Side-chain edits in a minibinder for a KN motif and ankyrin repeat protein

The target was KN motif and ankyrin repeat domain-containing protein 2-like, from Leptonychotes weddellii.

Target sequence: MSARLLDYVVNIADSNGNTALHYSVSHANFPVVRQLLDSGVCQVDKQNRAGYSPIMLTALATLKTQDDIETILQLFRLGNVNAKASQVRAVRAADPGSPSH

Starting binder, 76 residues: MDLKEFIKEVKKLVKEYGDEELEEEFEEAIEEVEKEEDEDKPYIALYELMMKKAAESGKPGIKEVFLKFLSLFLSA

This is the structural model for those sequences.
Amino acid sequence: MSARLLDYVVNIADSNGNTALHYSVSHANFPVVRQLLDSGVCQVDKQNRAGYSPIMLTALATLKTQDDIETILQLFRLGNVNAKASQVRAVRAADPGSPSH
Amino acid sequence: MDLKEFIKEVKKLVKEYGDEELEEEFEEAIEEVEKEEDEDKPYIALYELMMKKAAESGKPGIKEVFLKFLSLFLSA
Repeated sequence: MSARLLDYVVNIADSNGNTALHYSVSHANFPVVRQLLDSGVCQVDKQNRAGYSPIMLTALATLKTQDDIETILQLFRLGNVNAKASQVRAVRAADPGSPSH
Repeated sequence: MDLKEFIKEVKKLVKEYGDEELEEEFEEAIEEVEKEEDEDKPYIALYELMMKKAAESGKPGIKEVFLKFLSLFLSA
């Protein structure tokens, strides 16, 4: 599969503005989230038609494992390279819109 | 995984879901992509169809099917 195909497919949005990353986060499928982020081409800050980015959707997700937390941190790092350590604690508390780092 | 194997897995996934209408739509799409000589167009067509169904159906199981499809796709 070509790199152009991967970039296109990973970042295409449906009629609601949702990308694959939106769906995988909203359904708490963090193994798939990790696969998407590892592609290196995800636009992690893209907002759907309701104004939600994948990062914002993490605030609605139930975090069950340490691996889920690590995946969310990877997502935050790609969205914001200056994230504070306190934002990791806020993610555990399900704080909306936590930035990455 | 090559296109032939990917199509086989997609057929299996859609059949396991068990919606006749979805099965028919994917059968038609697969017939069209098997005529396609471009390396990428078959993958794009099947991905876009699956994403459209996940967005439009409202059935909880359909988004899970999309995520399984996505996992197959990213393995290719």

Nothing was measured in a lab; every structure and outcome here was computed.

Trial 1 combined Phe66→Tyr and Leu67→Thr in the binder's fourth helix, and binding was expected to decrease relative to the starting design, which remained the running best. Tyr66 still lay against target Ala20 and Tyr23. Thr67 hydrogen-bonded to target Asn29 but lost leucine's contact with Ser24 and His27. Either edit could have been responsible.

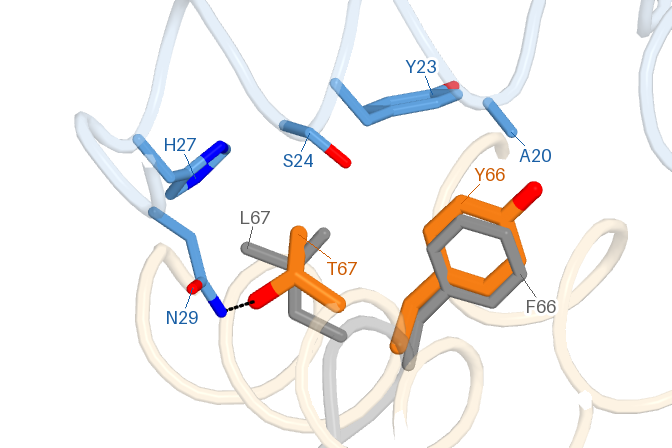
Phe66→Tyr and Leu67→Thr near target Ala20, Tyr23 and Asn29, with old side chains gray, new ones orange and target residues blue. Throughout, dashed lines are the polar contacts of just the one model drawn; the discussion ignores those that don't recur across predictions.

In trial 2, Ala55→Val and Leu67→Ala together greatly loosened predicted binding. Ala55, in the third helix, had touched target Asp14, while Leu67 had covered Tyr23, Ser24, His27 and Asn29. The variant could not be placed reliably on the target, so the cause stayed open.

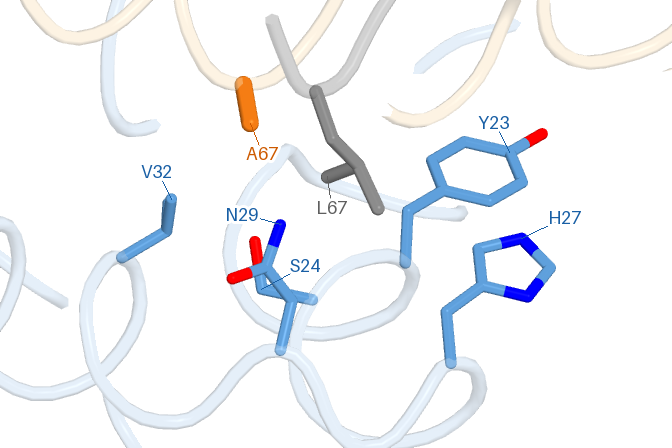
Leu67→Ala near target Tyr23, Ser24, His27 and Asn29.

Trial 3 modeled Glu16→Lys, which appeared to leave binding unaffected and was not kept. Neither side chain at this first-helix position held a contact with the target, which probably explains why reversing the charge mattered little.

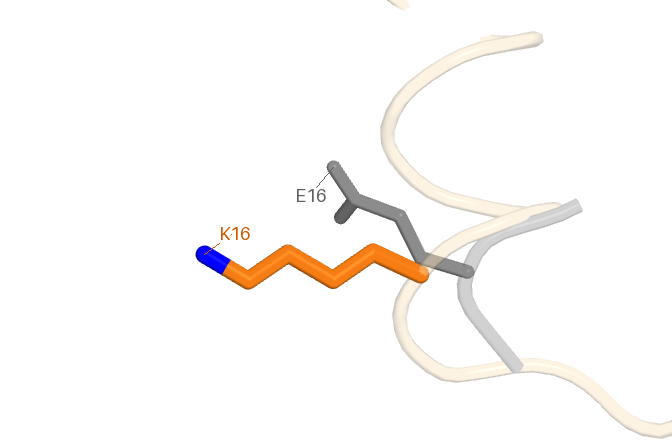
Glu16→Lys, with no target residue close enough to draw.

Following Asp40→Glu in trial 4, predicted affinity was maintained, and the running best stood. Both acids, in the third helix, hydrogen-bonded to target Ser2 and rested on Leu5, so the site seemed to tolerate the extra methylene.

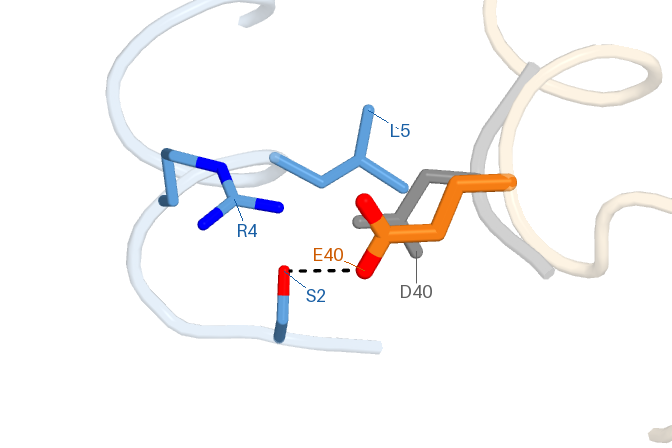
Asp40→Glu beside target Ser2, Arg4 and Leu5.

Once Ala55→Met was made in trial 5, the modeled interaction was severely undermined. Methionine kept alanine's contact with target Asp14 and also reached Tyr23. Despite the added contact, a long hydrophobic side chain may have been too bulky beside this polar target loop.

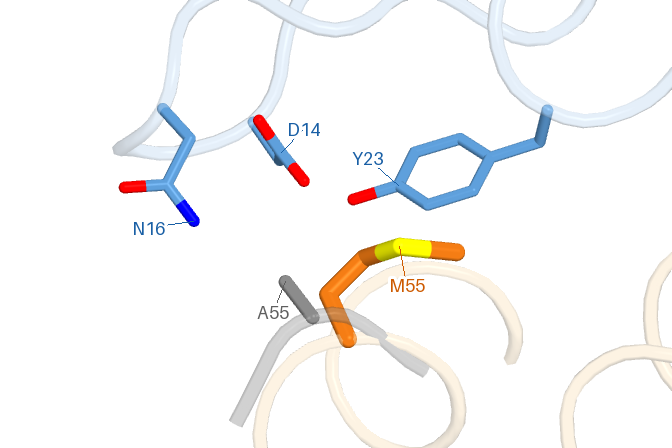
Ala55→Met near target Asp14, Asn16 and Tyr23.

With Ala55→Gly and Ala76→Gln in trial 6, binding was expected to increase, and the pair entered the running best. Gly55 gave up the contact with target Asp14 and formed a backbone hydrogen bond to Asn16. The binder's terminal residue only grazed target Met1, before and after. Removing a side chain plausibly let the helix approach the loop, although neither edit was tested alone.

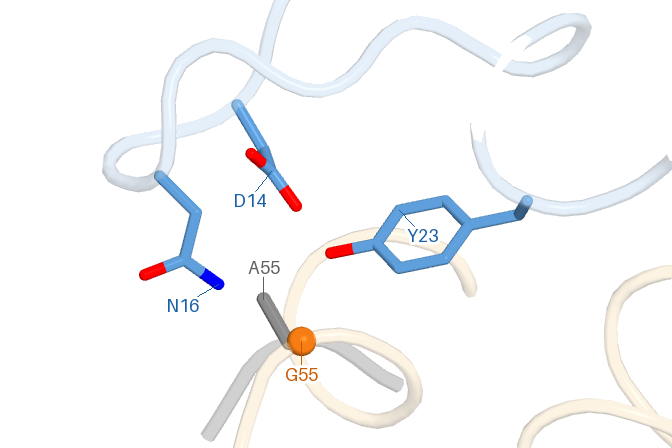
Ala55→Gly near target Asp14, Asn16 and Tyr23.

Trial 7 introduced Leu70→Phe and Phe73→Leu into the fourth helix and loosened predicted binding. Leu70 had sat among target Ala20, Val32 and Leu36; phenylalanine left Val32 and reached Val9 and Val10. Leu73 retained target Met1 and Val9 but not Leu5. Binder Leu74 also lost target Leu36, suggesting that the hydrophobic packing had shifted.

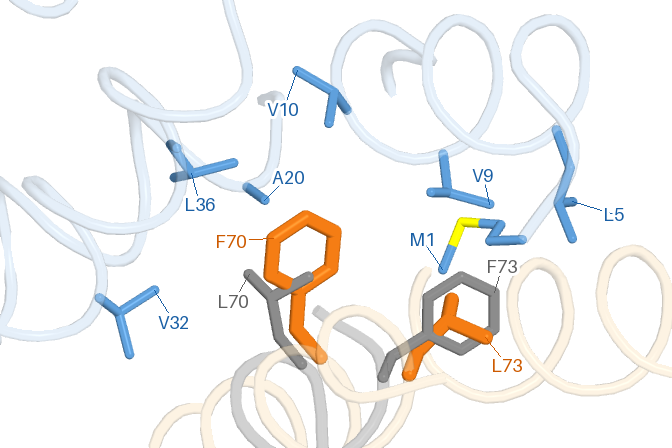
Leu70→Phe and Phe73→Leu among target Met1, Val9, Ala20, Val32 and Leu36.

Trial 8 modeled Phe73→Leu alone, which appeared to enhance binding and was carried forward. Leucine again touched target Met1 and Val9 without reaching Leu5. The contacts did not explain the gain, though a smaller hydrophobe may have fitted more easily. The result pointed to Leu70→Phe as the liability in trial 7.

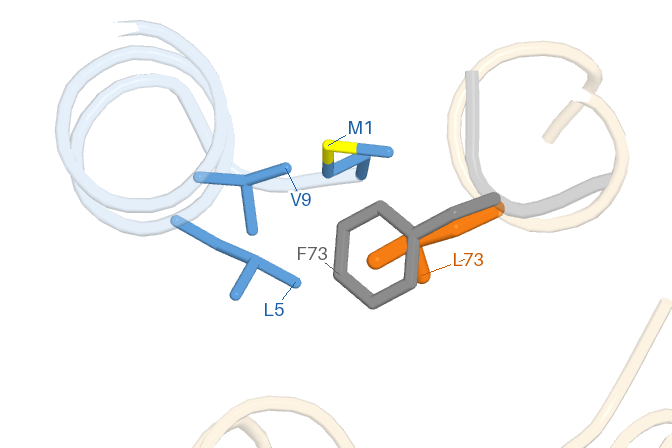
Phe73→Leu beside target Met1, Leu5 and Val9.

After Phe66→Ile in trial 9, predicted affinity fell sharply. Phenylalanine had lain against target Ala20 and Tyr23, whereas isoleucine made no lasting contact, and binder Tyr47 lost its hydrogen bond to the backbone of target Val9. The shorter, branched side chain probably could not span the gap the ring had filled.

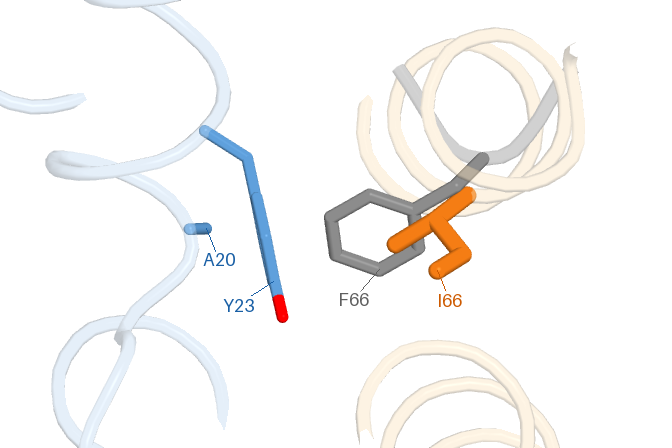
Phe66→Ile near target Ala20 and Tyr23.

Once Ala45→Pro was made in trial 10, the modeled interaction weakened. Neither residue engaged the target, but binder Ile44 lost target Leu5 and binder Glu48 lost its packing against target Tyr8. Proline lacks the amide hydrogen a helix needs, and it may have distorted the third helix.

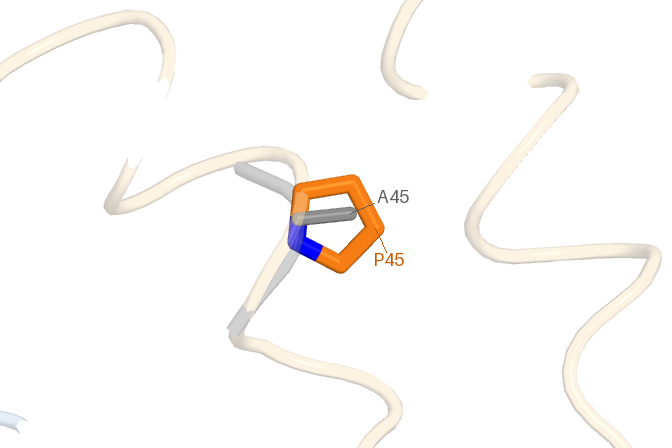
Ala45→Pro, with no target residue within drawing range.

With Leu74→Ser in trial 11, binding was expected to drop steeply. Leucine, late in the fourth helix, had rested on target Gln35 and Leu36, and the variant yielded no dependable bound arrangement. A small polar side chain presumably could not replace that hydrophobic cover.

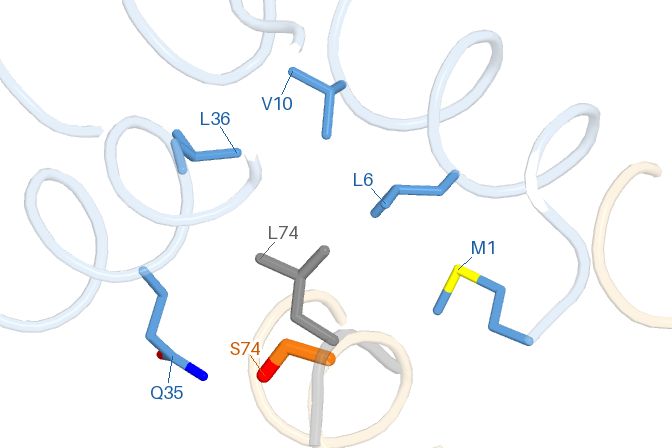
Leu74→Ser laid onto the earlier design's pose, near target Gln35 and Leu36.

Engineered into the running best in trial 12, Glu24→Lys preserved predicted binding and was not adopted. This second-helix position made no stable contact with the target with either charge, so it seemed to contribute little to recognition.

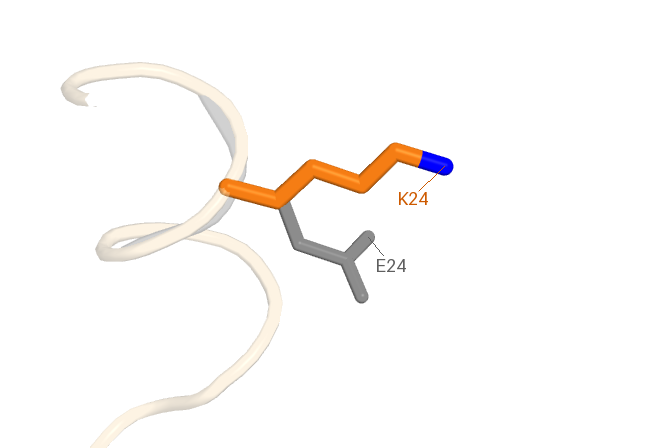
Glu24→Lys, with no target residue near enough to show.

Trial 13 modeled Glu64→Gln in the fourth helix, which appeared to leave binding level, and the running best was unchanged. Glutamate had only brushed target His27, and glutamine made no consistent contact. The charge at this edge seemed dispensable.

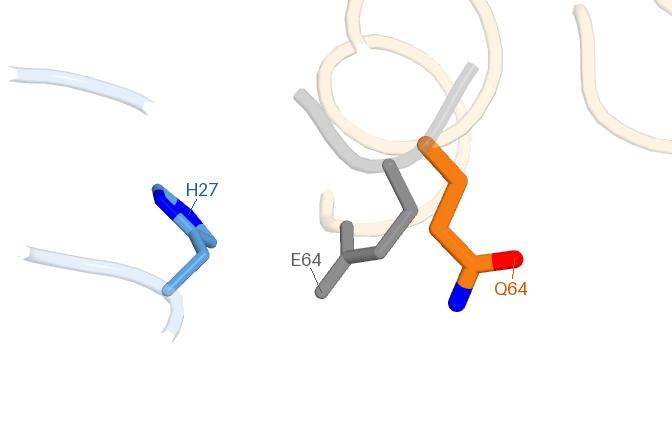
Glu64→Gln near target His27.

Following Met51→Tyr in trial 14, predicted affinity decreased greatly. Methionine, in the third helix, had fitted against target Ile12, Asp14 and Thr19. Tyrosine added hydrogen bonds to the backbone of Ile12 and Asn18 but lost Thr19. The bond from binder Gly55 to target Asn16 also disappeared, as did the contact of binder Phe66 with target Tyr23. The rigid ring probably displaced its neighbors where flexible methionine could adapt.

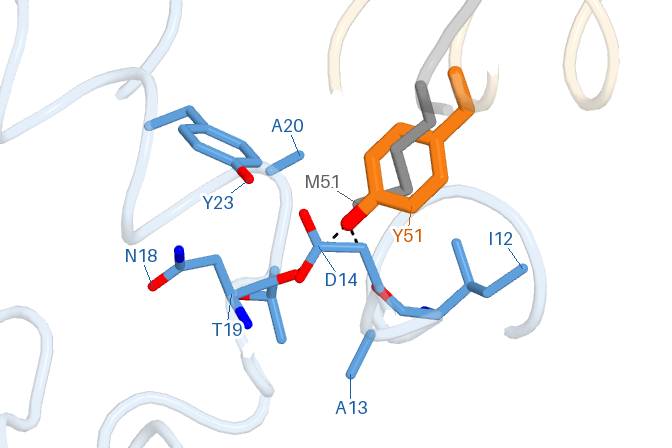
Met51→Tyr beside target Ile12, Asp14, Asn18 and Thr19.

Once Phe66→Trp and Leu70→Ile were made in trial 15, the modeled interaction was much weaker. Trp66 kept target Ala20 and Tyr23, but Ile70 held only Ala20, losing Val32 and Leu36. Binder Gly55 again lost its bond to target Asn16. The larger ring, the altered branching or both could have spoiled the fit.

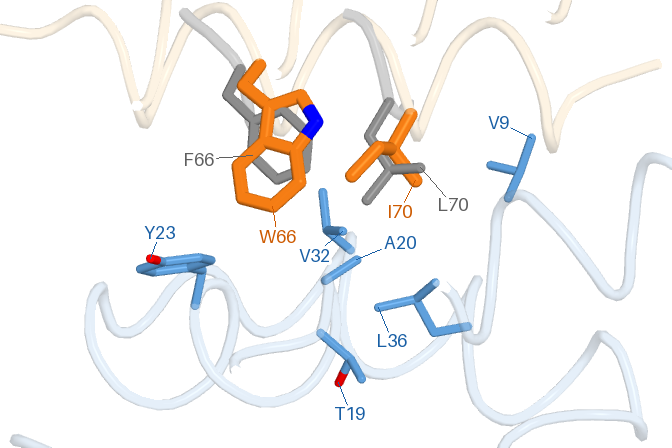
Phe66→Trp and Leu70→Ile among target Ala20, Tyr23, Val32 and Leu36.

With Leu70→Tyr in trial 16, binding was expected to fall far below the running best. Tyrosine retained target Ala20, Val32 and Leu36, and both touched Val9 and hydrogen-bonded to its backbone. Together with the phenylalanine result, this suggested that an aromatic ring was too large for the hydrophobic site, even with a partner for its hydroxyl.

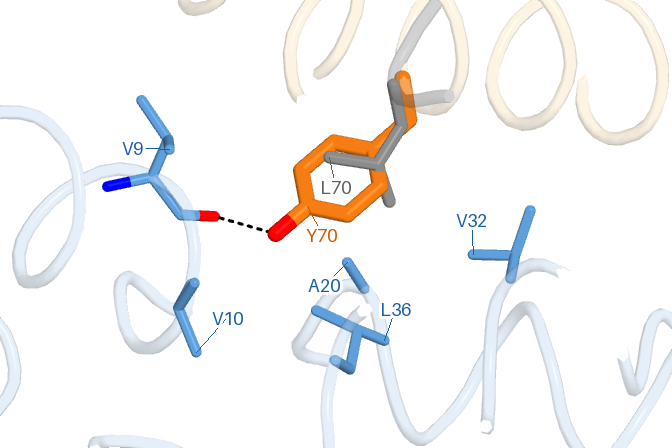
Leu70→Tyr among target Val9, Ala20, Val32 and Leu36.

In trial 17, Ala54→Trp greatly loosened predicted binding. Alanine, in the third helix, had scarcely reached target Tyr23. Tryptophan pressed against it, but binder Met51, Gly55 and Lys63 lost their contacts with target Thr19, Asn16 and Tyr23, respectively. The indole may have wedged the surfaces apart.

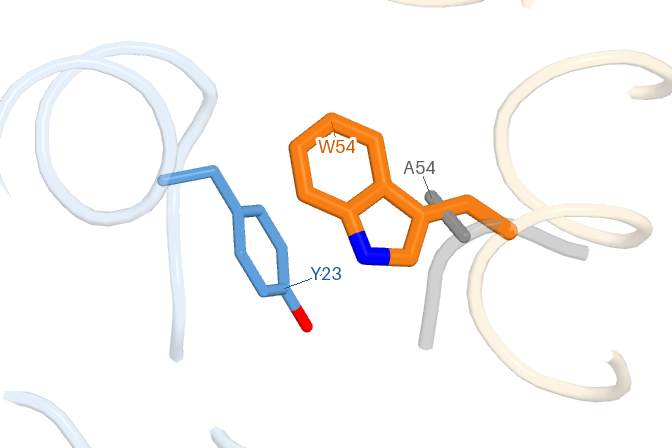
Ala54→Trp beside target Tyr23.

Trial 18 modeled Leu74→Phe, which appeared to impair binding severely. Phenylalanine kept target Gln35 and Leu36 and extended to Leu6 and Val10, so no lost contact explained the result. Considering serine as well, the site seemed to require leucine's size and shape along with its hydrophobicity.

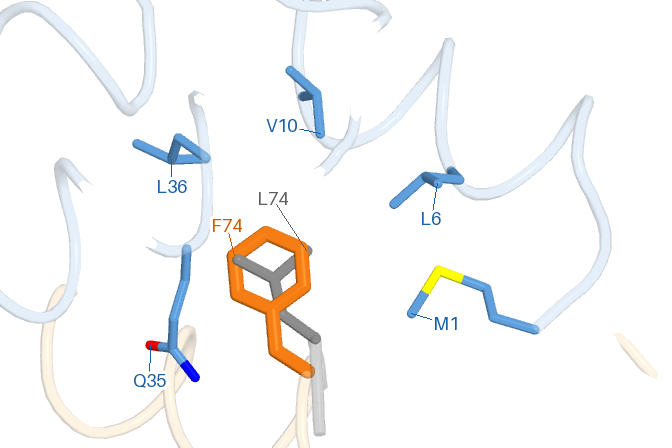
Leu74→Phe near target Leu6, Val10, Gln35 and Leu36.

The best design overall came from trial 8. It carried Ala55→Gly, Phe73→Leu and Ala76→Gln, and was predicted to bind far better than the start.

Final binder: MDLKEFIKEVKKLVKEYGDEELEEEFEEAIEEVEKEEDEDKPYIALYELMMKKAGESGKPGIKEVFLKFLSLLLSQ

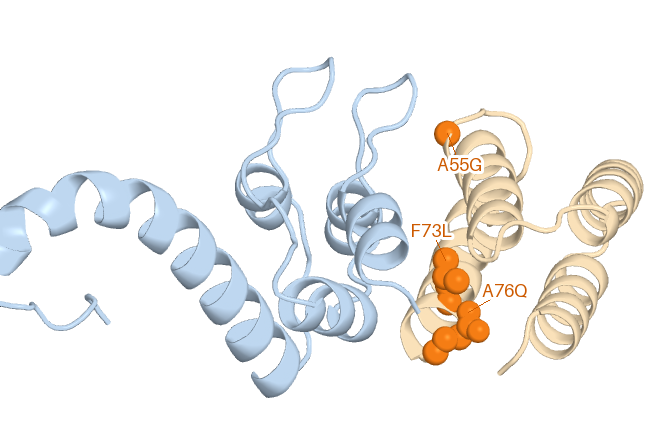
The final complex, with the target pale blue, the binder pale orange and side chains differing from the start as orange spheres.

The predictions favored an interface carried by the binder's third and fourth helices. On the third, an acid at position 40 hydrogen-bonded to target Ser2, Tyr43 and Ile44 covered target Leu5, and Tyr47 and Glu48 bonded to the target's Val9 backbone and Tyr8, respectively; of these, only position 40 was varied. Near the target loop from Ile12 to Thr19, the preference was for flexible methionine at binder position 51 and very small residues at 54 and 55.

On the fourth helix, the predictions favored phenylalanine at 66 against target Ala20 and Tyr23, and leucine at 70, 73 and 74 against the surface formed by target Met1, Val9, Ala20, Val32, Gln35 and Leu36. Leucine at 67 also stayed, though it was never changed alone. The choices to avoid were aromatic rings at 51, 54, 70 and 74, methionine at 55, isoleucine at 66, serine at 74 and proline within the third helix. Charge changes outside the interface or at its edge made little predicted difference, and close fit appeared to matter more than added contacts or hydrogen bonds.